# Substitutions in a minibinder against a Motiliproteus cupredoxin domain-containing protein

Target, a cupredoxin domain-containing protein from Motiliproteus: MGVKAGLTGLVLGLNLAVTGPVYAEAGHDDPTITWMPANIDWKKAETISILLEDNLFTPDDVVLTAGKPYKLVLTNVSDRHEHDLVDLAFFHSVVFQKLIIGGVEIDTPHAHSLLLEPNTSANLYLVPVKTGEYEVYCSVEGHRDDGMEGFFTIEAAE

Starting minibinder: QEEVRYNLVSIQKKVDDEDVTFDFVIENSSGEKLQFSAKVPKSQGTIRVRQLGIFGEEFLIKV

All structures and outcomes described here are unverified predictions from a structural model, not measurements.

Step 1. Upon S43P/Q44S, the complex was predicted to form much less readily, and the starting design remained the parent. Binder Q44, in a loop, had hydrogen-bonded to target T108 and rested against P109 and H110, while binder S43 only grazed target D29 and D30. The variant could not be placed reliably. Serine may have been too short to fill the role of Q44, or proline may have distorted the loop.

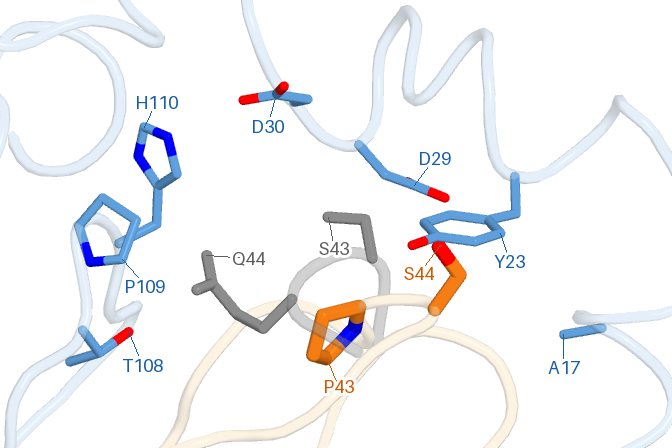
S43P/Q44S laid onto the parent's pose near target D29, D30 and T108 to H110, with old side chains gray, new ones orange and target residues blue. The close-ups each come from a single predicted structure, whose polar contacts are dashed; the description keeps to bonds found in a majority of the models.

Step 2. Here A38L/L52Y was examined. Predicted binding was greatly enhanced, and the variant became the parent. In binder strand 3, A38 had scarcely reached the target, whereas leucine packed against target I106 and L114. At binder loop position 52, tyrosine gave up leucine's contact with target I100 and its backbone bond to G103, but still lay against G103 and E105 and hydrogen-bonded to E105. The binder shifted, bringing its F36 onto target I106. Filling a hydrophobic gap at 38 is a plausible explanation, although neither substitution was tested alone.

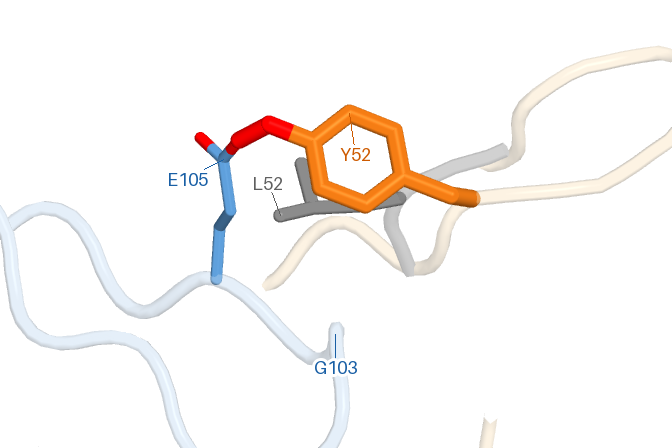
L52Y beside target G103 and E105, with the old binder laid onto the new pose.

Step 3. The modelled effect of L8K/L34T/R50Q on binding was neutral, so the parent was kept. In binder strand 4, R50 had formed salt bridges with target E105 and D107. Glutamine lost these but kept the backbone pairing with E105 and added a hydrogen bond to it. Binder residue 34 moved from target T120 to G102, and K8 made no lasting contact. Binder Y6 left target G102 as binder N7 and I26 engaged it, so new contacts may have offset the losses.

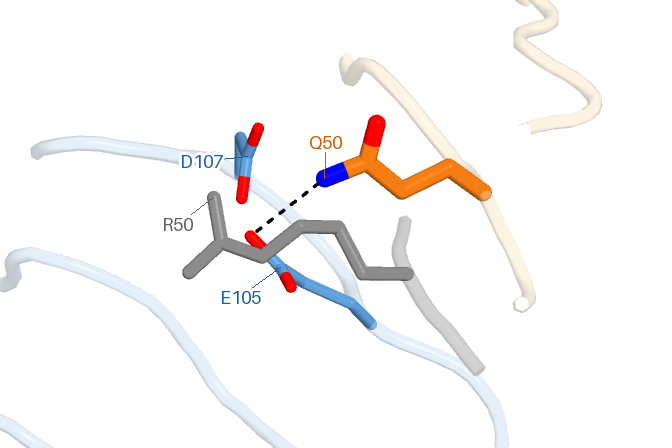
R50Q with target E105 and D107.

Step 4. For Y6F/Q44A, predicted affinity declined from that of the parent, which was retained. Binder F6 still lay against target G102 but lacked the backbone hydrogen bond that Y6 had made there. Binder A44 merely brushed target T108, losing glutamine's hydrogen bonds to T108 and H110 and its packing against P109. Since step 3 had tolerated losing the Y6 bond, the shortened side chain at 44 seemed the likelier cause.

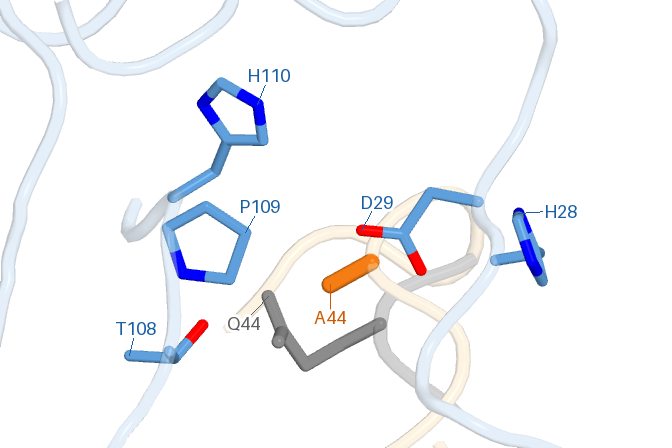
Q44A near target T108, P109 and H110.

Step 5. The Y6E/S10V/F24P/L34I variant, set against the parent, was predicted to be a much weaker binder and was dropped. No dependable complex emerged. In the parent, binder Y6, F24 and L34 had contacted target G102, I106 and T120, respectively, while S10 made no lasting contact. F24P was a natural suspect, because it removed an aromatic ring from the interface and put proline, which lacks a backbone NH, into strand 2.

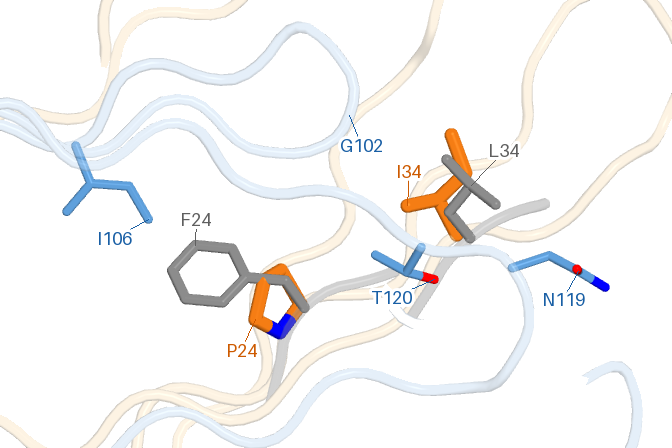
F24P and L34I with target G102, I106, N119 and T120.

Step 6. Upon P41M/Y52F/E57P/F59Y, the modelled complex formed far less readily, and the parent stayed. Binder P41 had sat against target H110, A111 and H112, and binder Y52 had hydrogen-bonded to target E105, which a phenylalanine side chain cannot do. Binder positions 57 and 59 had little or no contact, but proline at 57 could have disrupted strand 5. With no trustworthy placement for the variant, these explanations could not be separated.

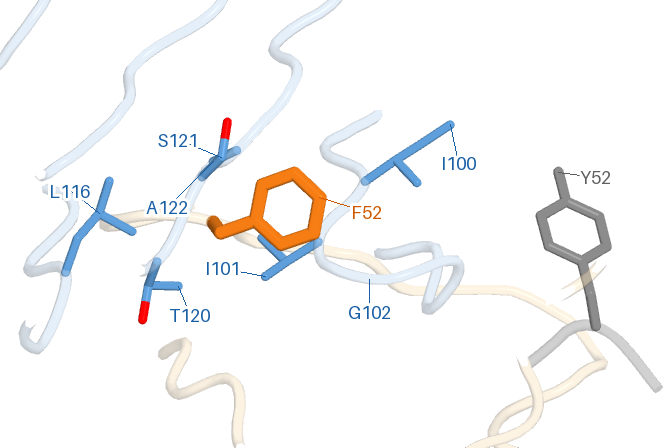
Y52F laid onto the parent's pose, with target residues including I100, I101, G102 and L116.

Step 7. Here L8Q/K39A/R50N was examined. Predicted binding was diminished, and the variant was set aside. Binder A39 kept its backbone bonds to target H112 and S113 but lost lysine's packing against H112. Binder N50 kept the backbone pairing with target E105 and hydrogen-bonded to D107, yet lost the salt bridges and the packing against E105. Binder Q8 stayed clear of the target. Step 3 had tolerated losing those salt bridges, so the reduced side-chain reach at 39 and 50 may have mattered more than charge.

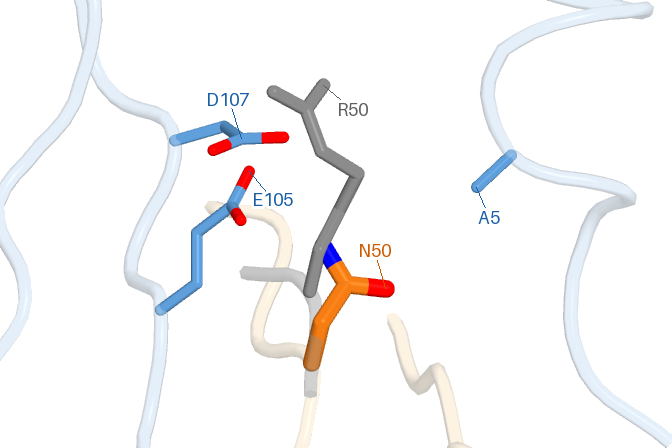
R50N with target E105 and D107.

Step 8. The predicted effect of D19L/I26Y/F36E/V40H on binding was strongly negative, leaving the parent in place. Binder F36 had nestled among target I101, I106 and L116, with binder I26 also against I101. Binder D19 had hydrogen-bonded to target H112, and V40 had made only glancing contact. The variant found no convincing position. Placing glutamate in a hydrophobic patch was probably costly, since a buried charge loses its surrounding water, and leucine at 19 could not supply the side-chain hydrogen bond.

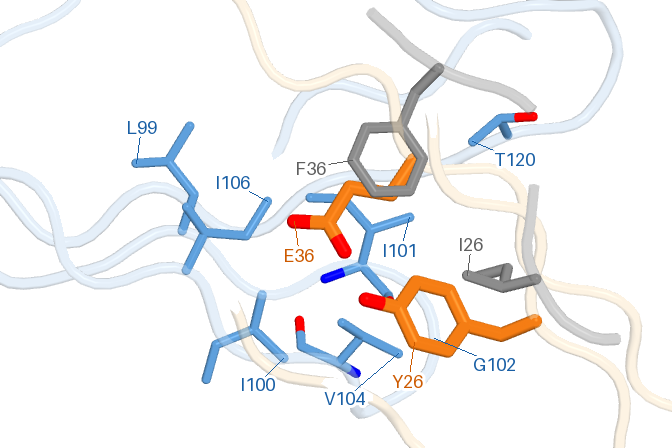
F36E and I26Y laid onto the parent's pose, near target L99, I101, V104 and I106.

Step 9. For L34R/F36L/K62L, predicted affinity fell far below that of the parent, which was kept. Binder L36 still touched target I101 but no longer packed against I106 or L116. Binder R34 only skimmed target E117 to T120, where leucine had rested on T120, and binder position 62 remained out of contact. The narrower coverage at 36 suggested that hydrophobicity was not enough and that the patch needed the breadth of a ring.

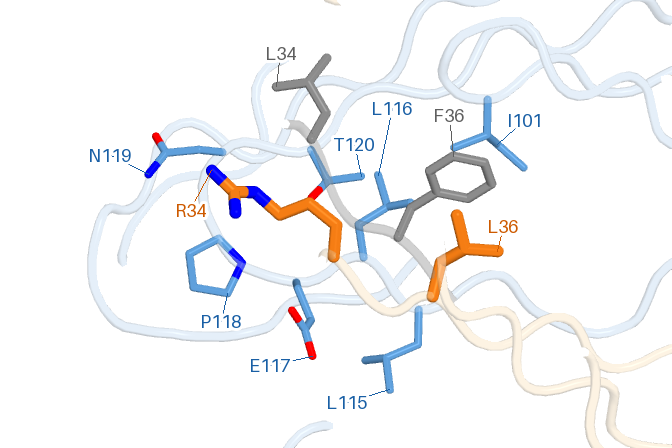
F36L and L34R with target I101 and L115 to T120.

Step 10. The N28S/E57R/F59Y/K62E variant was predicted to bind about as well as the parent and was not adopted. Binder E57 had grazed target G6, but otherwise none of these positions made lasting contact before or after. Even charge reversals were tolerated, probably because they lay away from the interface. The result also made F59Y an unlikely cause of the decline in step 6.

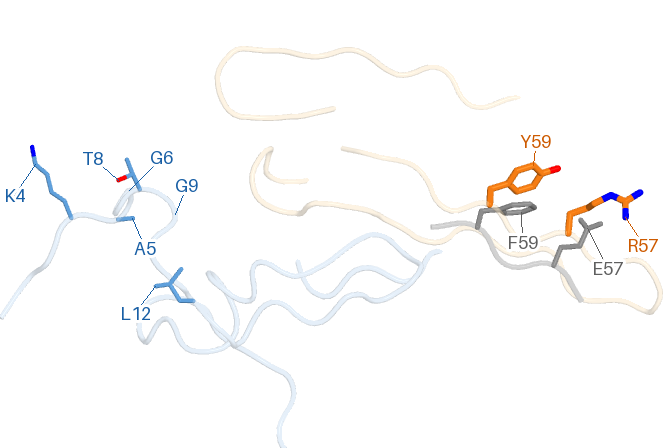
F59Y and E57R with target residues including K4, A5 and G6.

Step 11. Upon D19T/F36H, the complex was predicted to form much less readily, and the parent carried on. The model could not settle on a bound arrangement. Histidine kept a ring at binder position 36, but a smaller, polar one that was probably ill suited to target I101, I106 and L116. Threonine at binder position 19 may also have failed to reproduce aspartate's hydrogen bond to target H112.

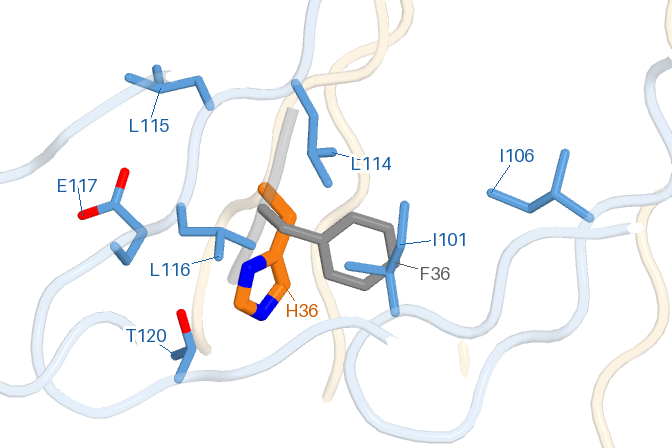
F36H with target residues including I101, I106, L114 and L116.

Step 12. Here L8I/Q12E/Q44I was examined. Predicted binding was enhanced, and this became the parent. Binder I8 packed against target V104, which leucine had only brushed, while position 12 stayed out of contact. Binder I44 lost glutamine's hydrogen bonds but lay against target P109 and H110. The binder also shifted, setting its I26, V40 and I47 against target V104, A111 and I106, respectively. Alongside steps 1 and 4, this suggested that position 44 needed bulk more than hydrogen bonding.

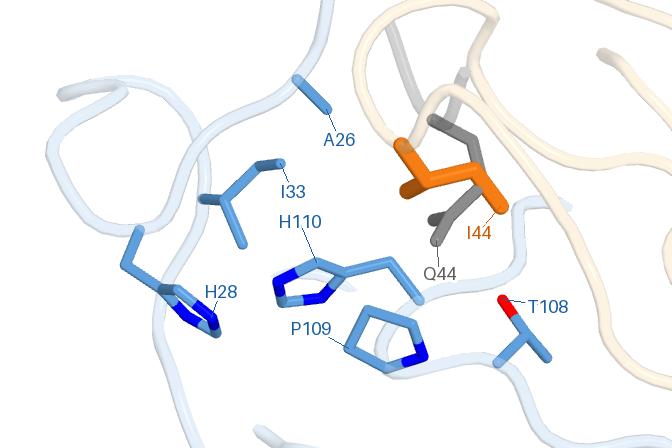
Q44I near target T108, P109 and H110.

Step 13. The effect of K42R/I47L on predicted binding was neutral, and the parent was unchanged. Neither lysine nor arginine at binder loop position 42 engaged the target. In binder strand 4, L47 kept isoleucine's contact with target I106 and also reached T108, but the added contact brought no evident benefit.

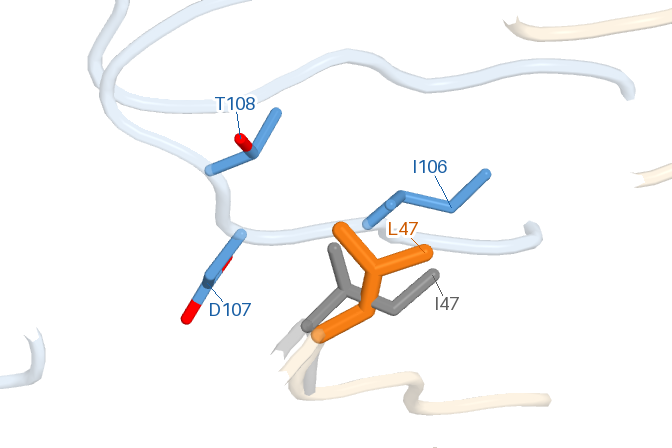
I47L with target I106, D107 and T108, the old binder laid onto the new pose.

Step 14. For R5L/L34K/I47L/L60F, predicted affinity improved on the parent, and the variant replaced it. Binder K34 kept leucine's packing against target T120 and added a hydrogen bond to the N119 backbone, a pairing suited to lysine's nonpolar stem and charged tip. Binder L47 again spanned target I106 and T108, L5 only grazed target G102 and G103, and F60 made no lasting contact. Some packing was lost elsewhere, including binder F36 against target L116. Because I47L had brought no gain in step 13, K34 was the most visible candidate, though it was not isolated.

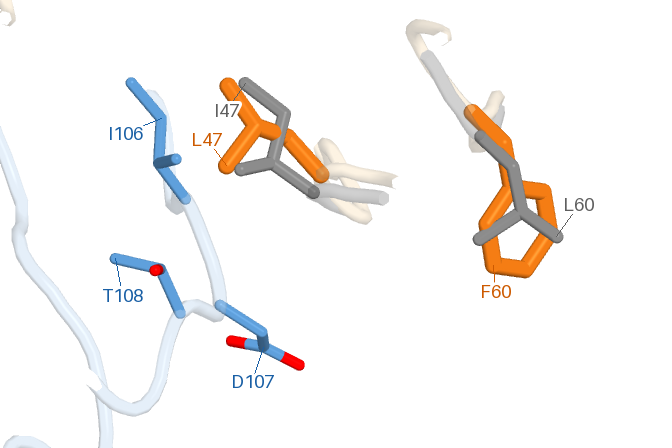
I47L and L60F, with target I106, D107 and T108.

Step 15. The V40Y/Q51L variant, set against the parent, was a much weaker binder in the model and was discarded. Binder V40 had fitted against target A111, whereas tyrosine only skimmed H110 to H112. Binder residue 51 lost its faint contact with target G103 and V104. The binder shifted, possibly because the large ring could not fit where valine had sat.

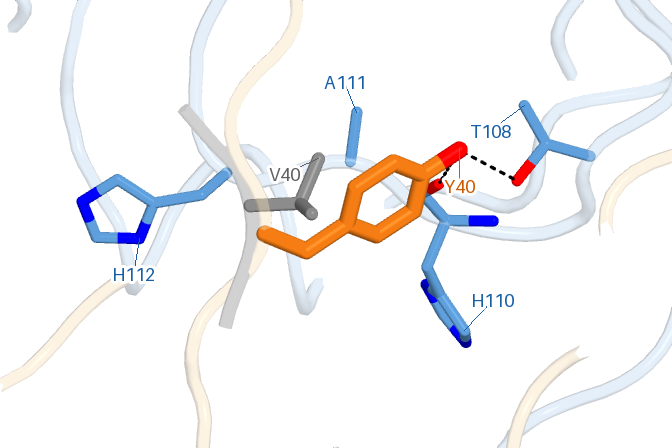
V40Y near target H110, A111 and H112, with the old binder laid onto the new pose.

Step 16. Upon F36M/L47Q/R50E, the modelled complex formed far less readily, so the parent stood. No reliable arrangement was found, and each substitution had a plausible cost. Binder M36 removed the ring from target I101, I106 and L114, and binder Q47 put a polar group where leucine had met target I106. Binder E50 replaced a salt-bridging arginine with a charge likely to repel target E105 and D107.

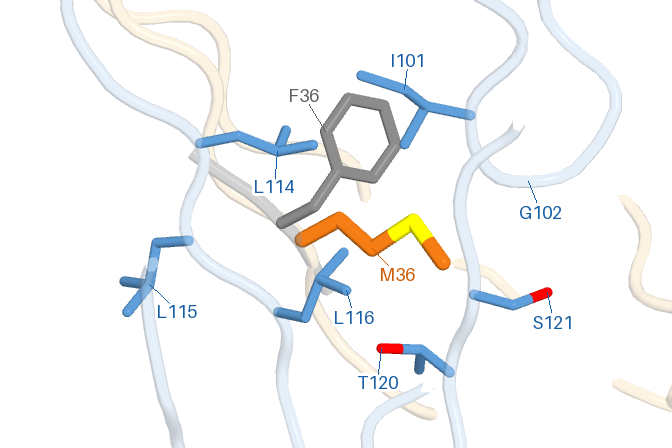
F36M with target residues including I101, L114 and L116.

Step 17. Here D19E/S37W/V40A was examined. Predicted binding was greatly diminished, and the parent was retained. Binder E19 kept the hydrogen bond to target H112 but not the packing. Binder W37 preserved serine's backbone pairing and packing with target L115 and also reached E82, while binder A40 lost valine's fit against target A111. As the binder shifted, its K39 stopped packing on target H112 and its I44 left P109 and H110. Loosening around this target loop probably outweighed the new tryptophan contact.

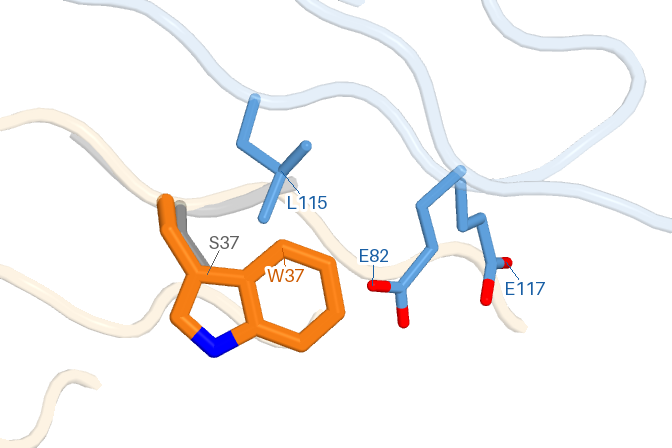
S37W with target E82, L115 and E117.

Step 18. The predicted effect of Y6L/L38I on binding was strongly negative, and the variant was not kept. Binder L6 lay against target G102 and G103 but lost the backbone bond to G102. Binder I38 still touched target L99 and I106 but exchanged L114 for A111. Binder I26 also slipped from target I101 to G102, and binder K34 stopped packing on target T120. Isoleucine branches closer to the backbone and may have filled the site less well, though these modest changes did not fully explain so large a decline.

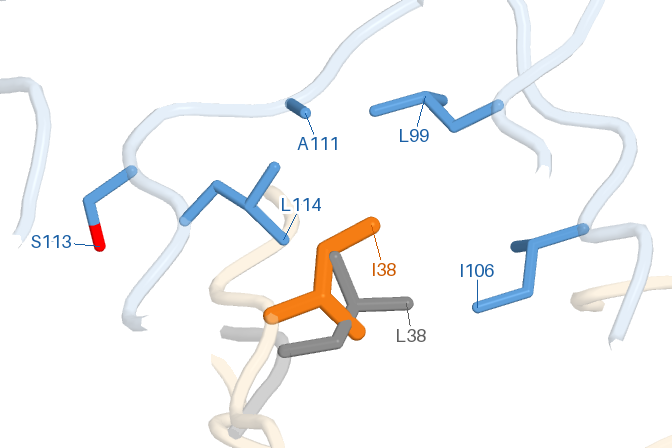
L38I among target L99, I106, A111, S113 and L114.

The best design was the parent from step 14, which carried R5L/L8I/Q12E/L34K/A38L/Q44I/I47L/L52Y/L60F. It was predicted to bind far better than the starting design, with a confidently modelled interface.

Final sequence: QEEVLYNIVSIEKKVDDEDVTFDFVIENSSGEKKQFSLKVPKSIGTLRVRQYGIFGEEFFIKV

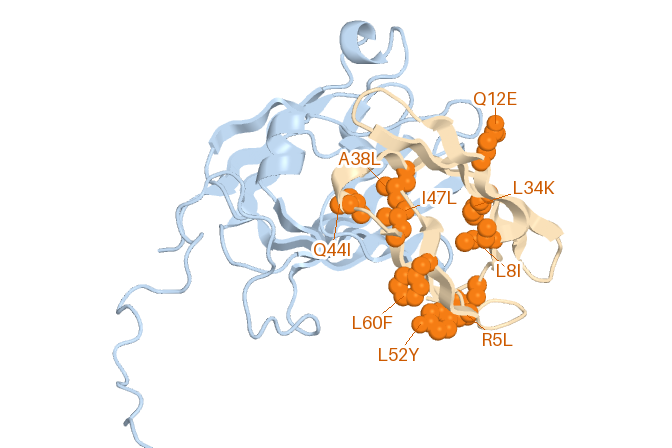
The final complex, with the target pale blue, the binder pale orange and the side chains that differ from the start as orange spheres.

For this target, the predictions favored backbone pairing along two stretches: binder Q35, S37 and K39 with target E117, L115, S113 and H112, and binder R48 and R50 with target D107 and E105. They also favored hydrophobic side chains over target L99, I101, V104, I106 and L114. Binder F36 and L38 were central here, supported by I8, F24, I26 and leucine or isoleucine at 47. Every variant lacking F36 fared much worse, although each carried other substitutions too.

Around target P109 to H112, the favored binder residues were a medium-sized valine at 40, proline at 41, a bulky isoleucine at 44, and D19 and K39 against H112. Elsewhere, the predictions favored binder Y6 at target G102, K34 at N119 and T120, Y52 at E105, and arginine at 50 facing the acidic E105 and D107, with glutamine tolerated there.

The predictions argued against polar or charged residues in the hydrophobic patch, an acid at binder position 50, short side chains at 44, much larger or smaller ones at 40, and new prolines within strands. Since substitutions always came in groups, these preferences remain inferences about individual positions.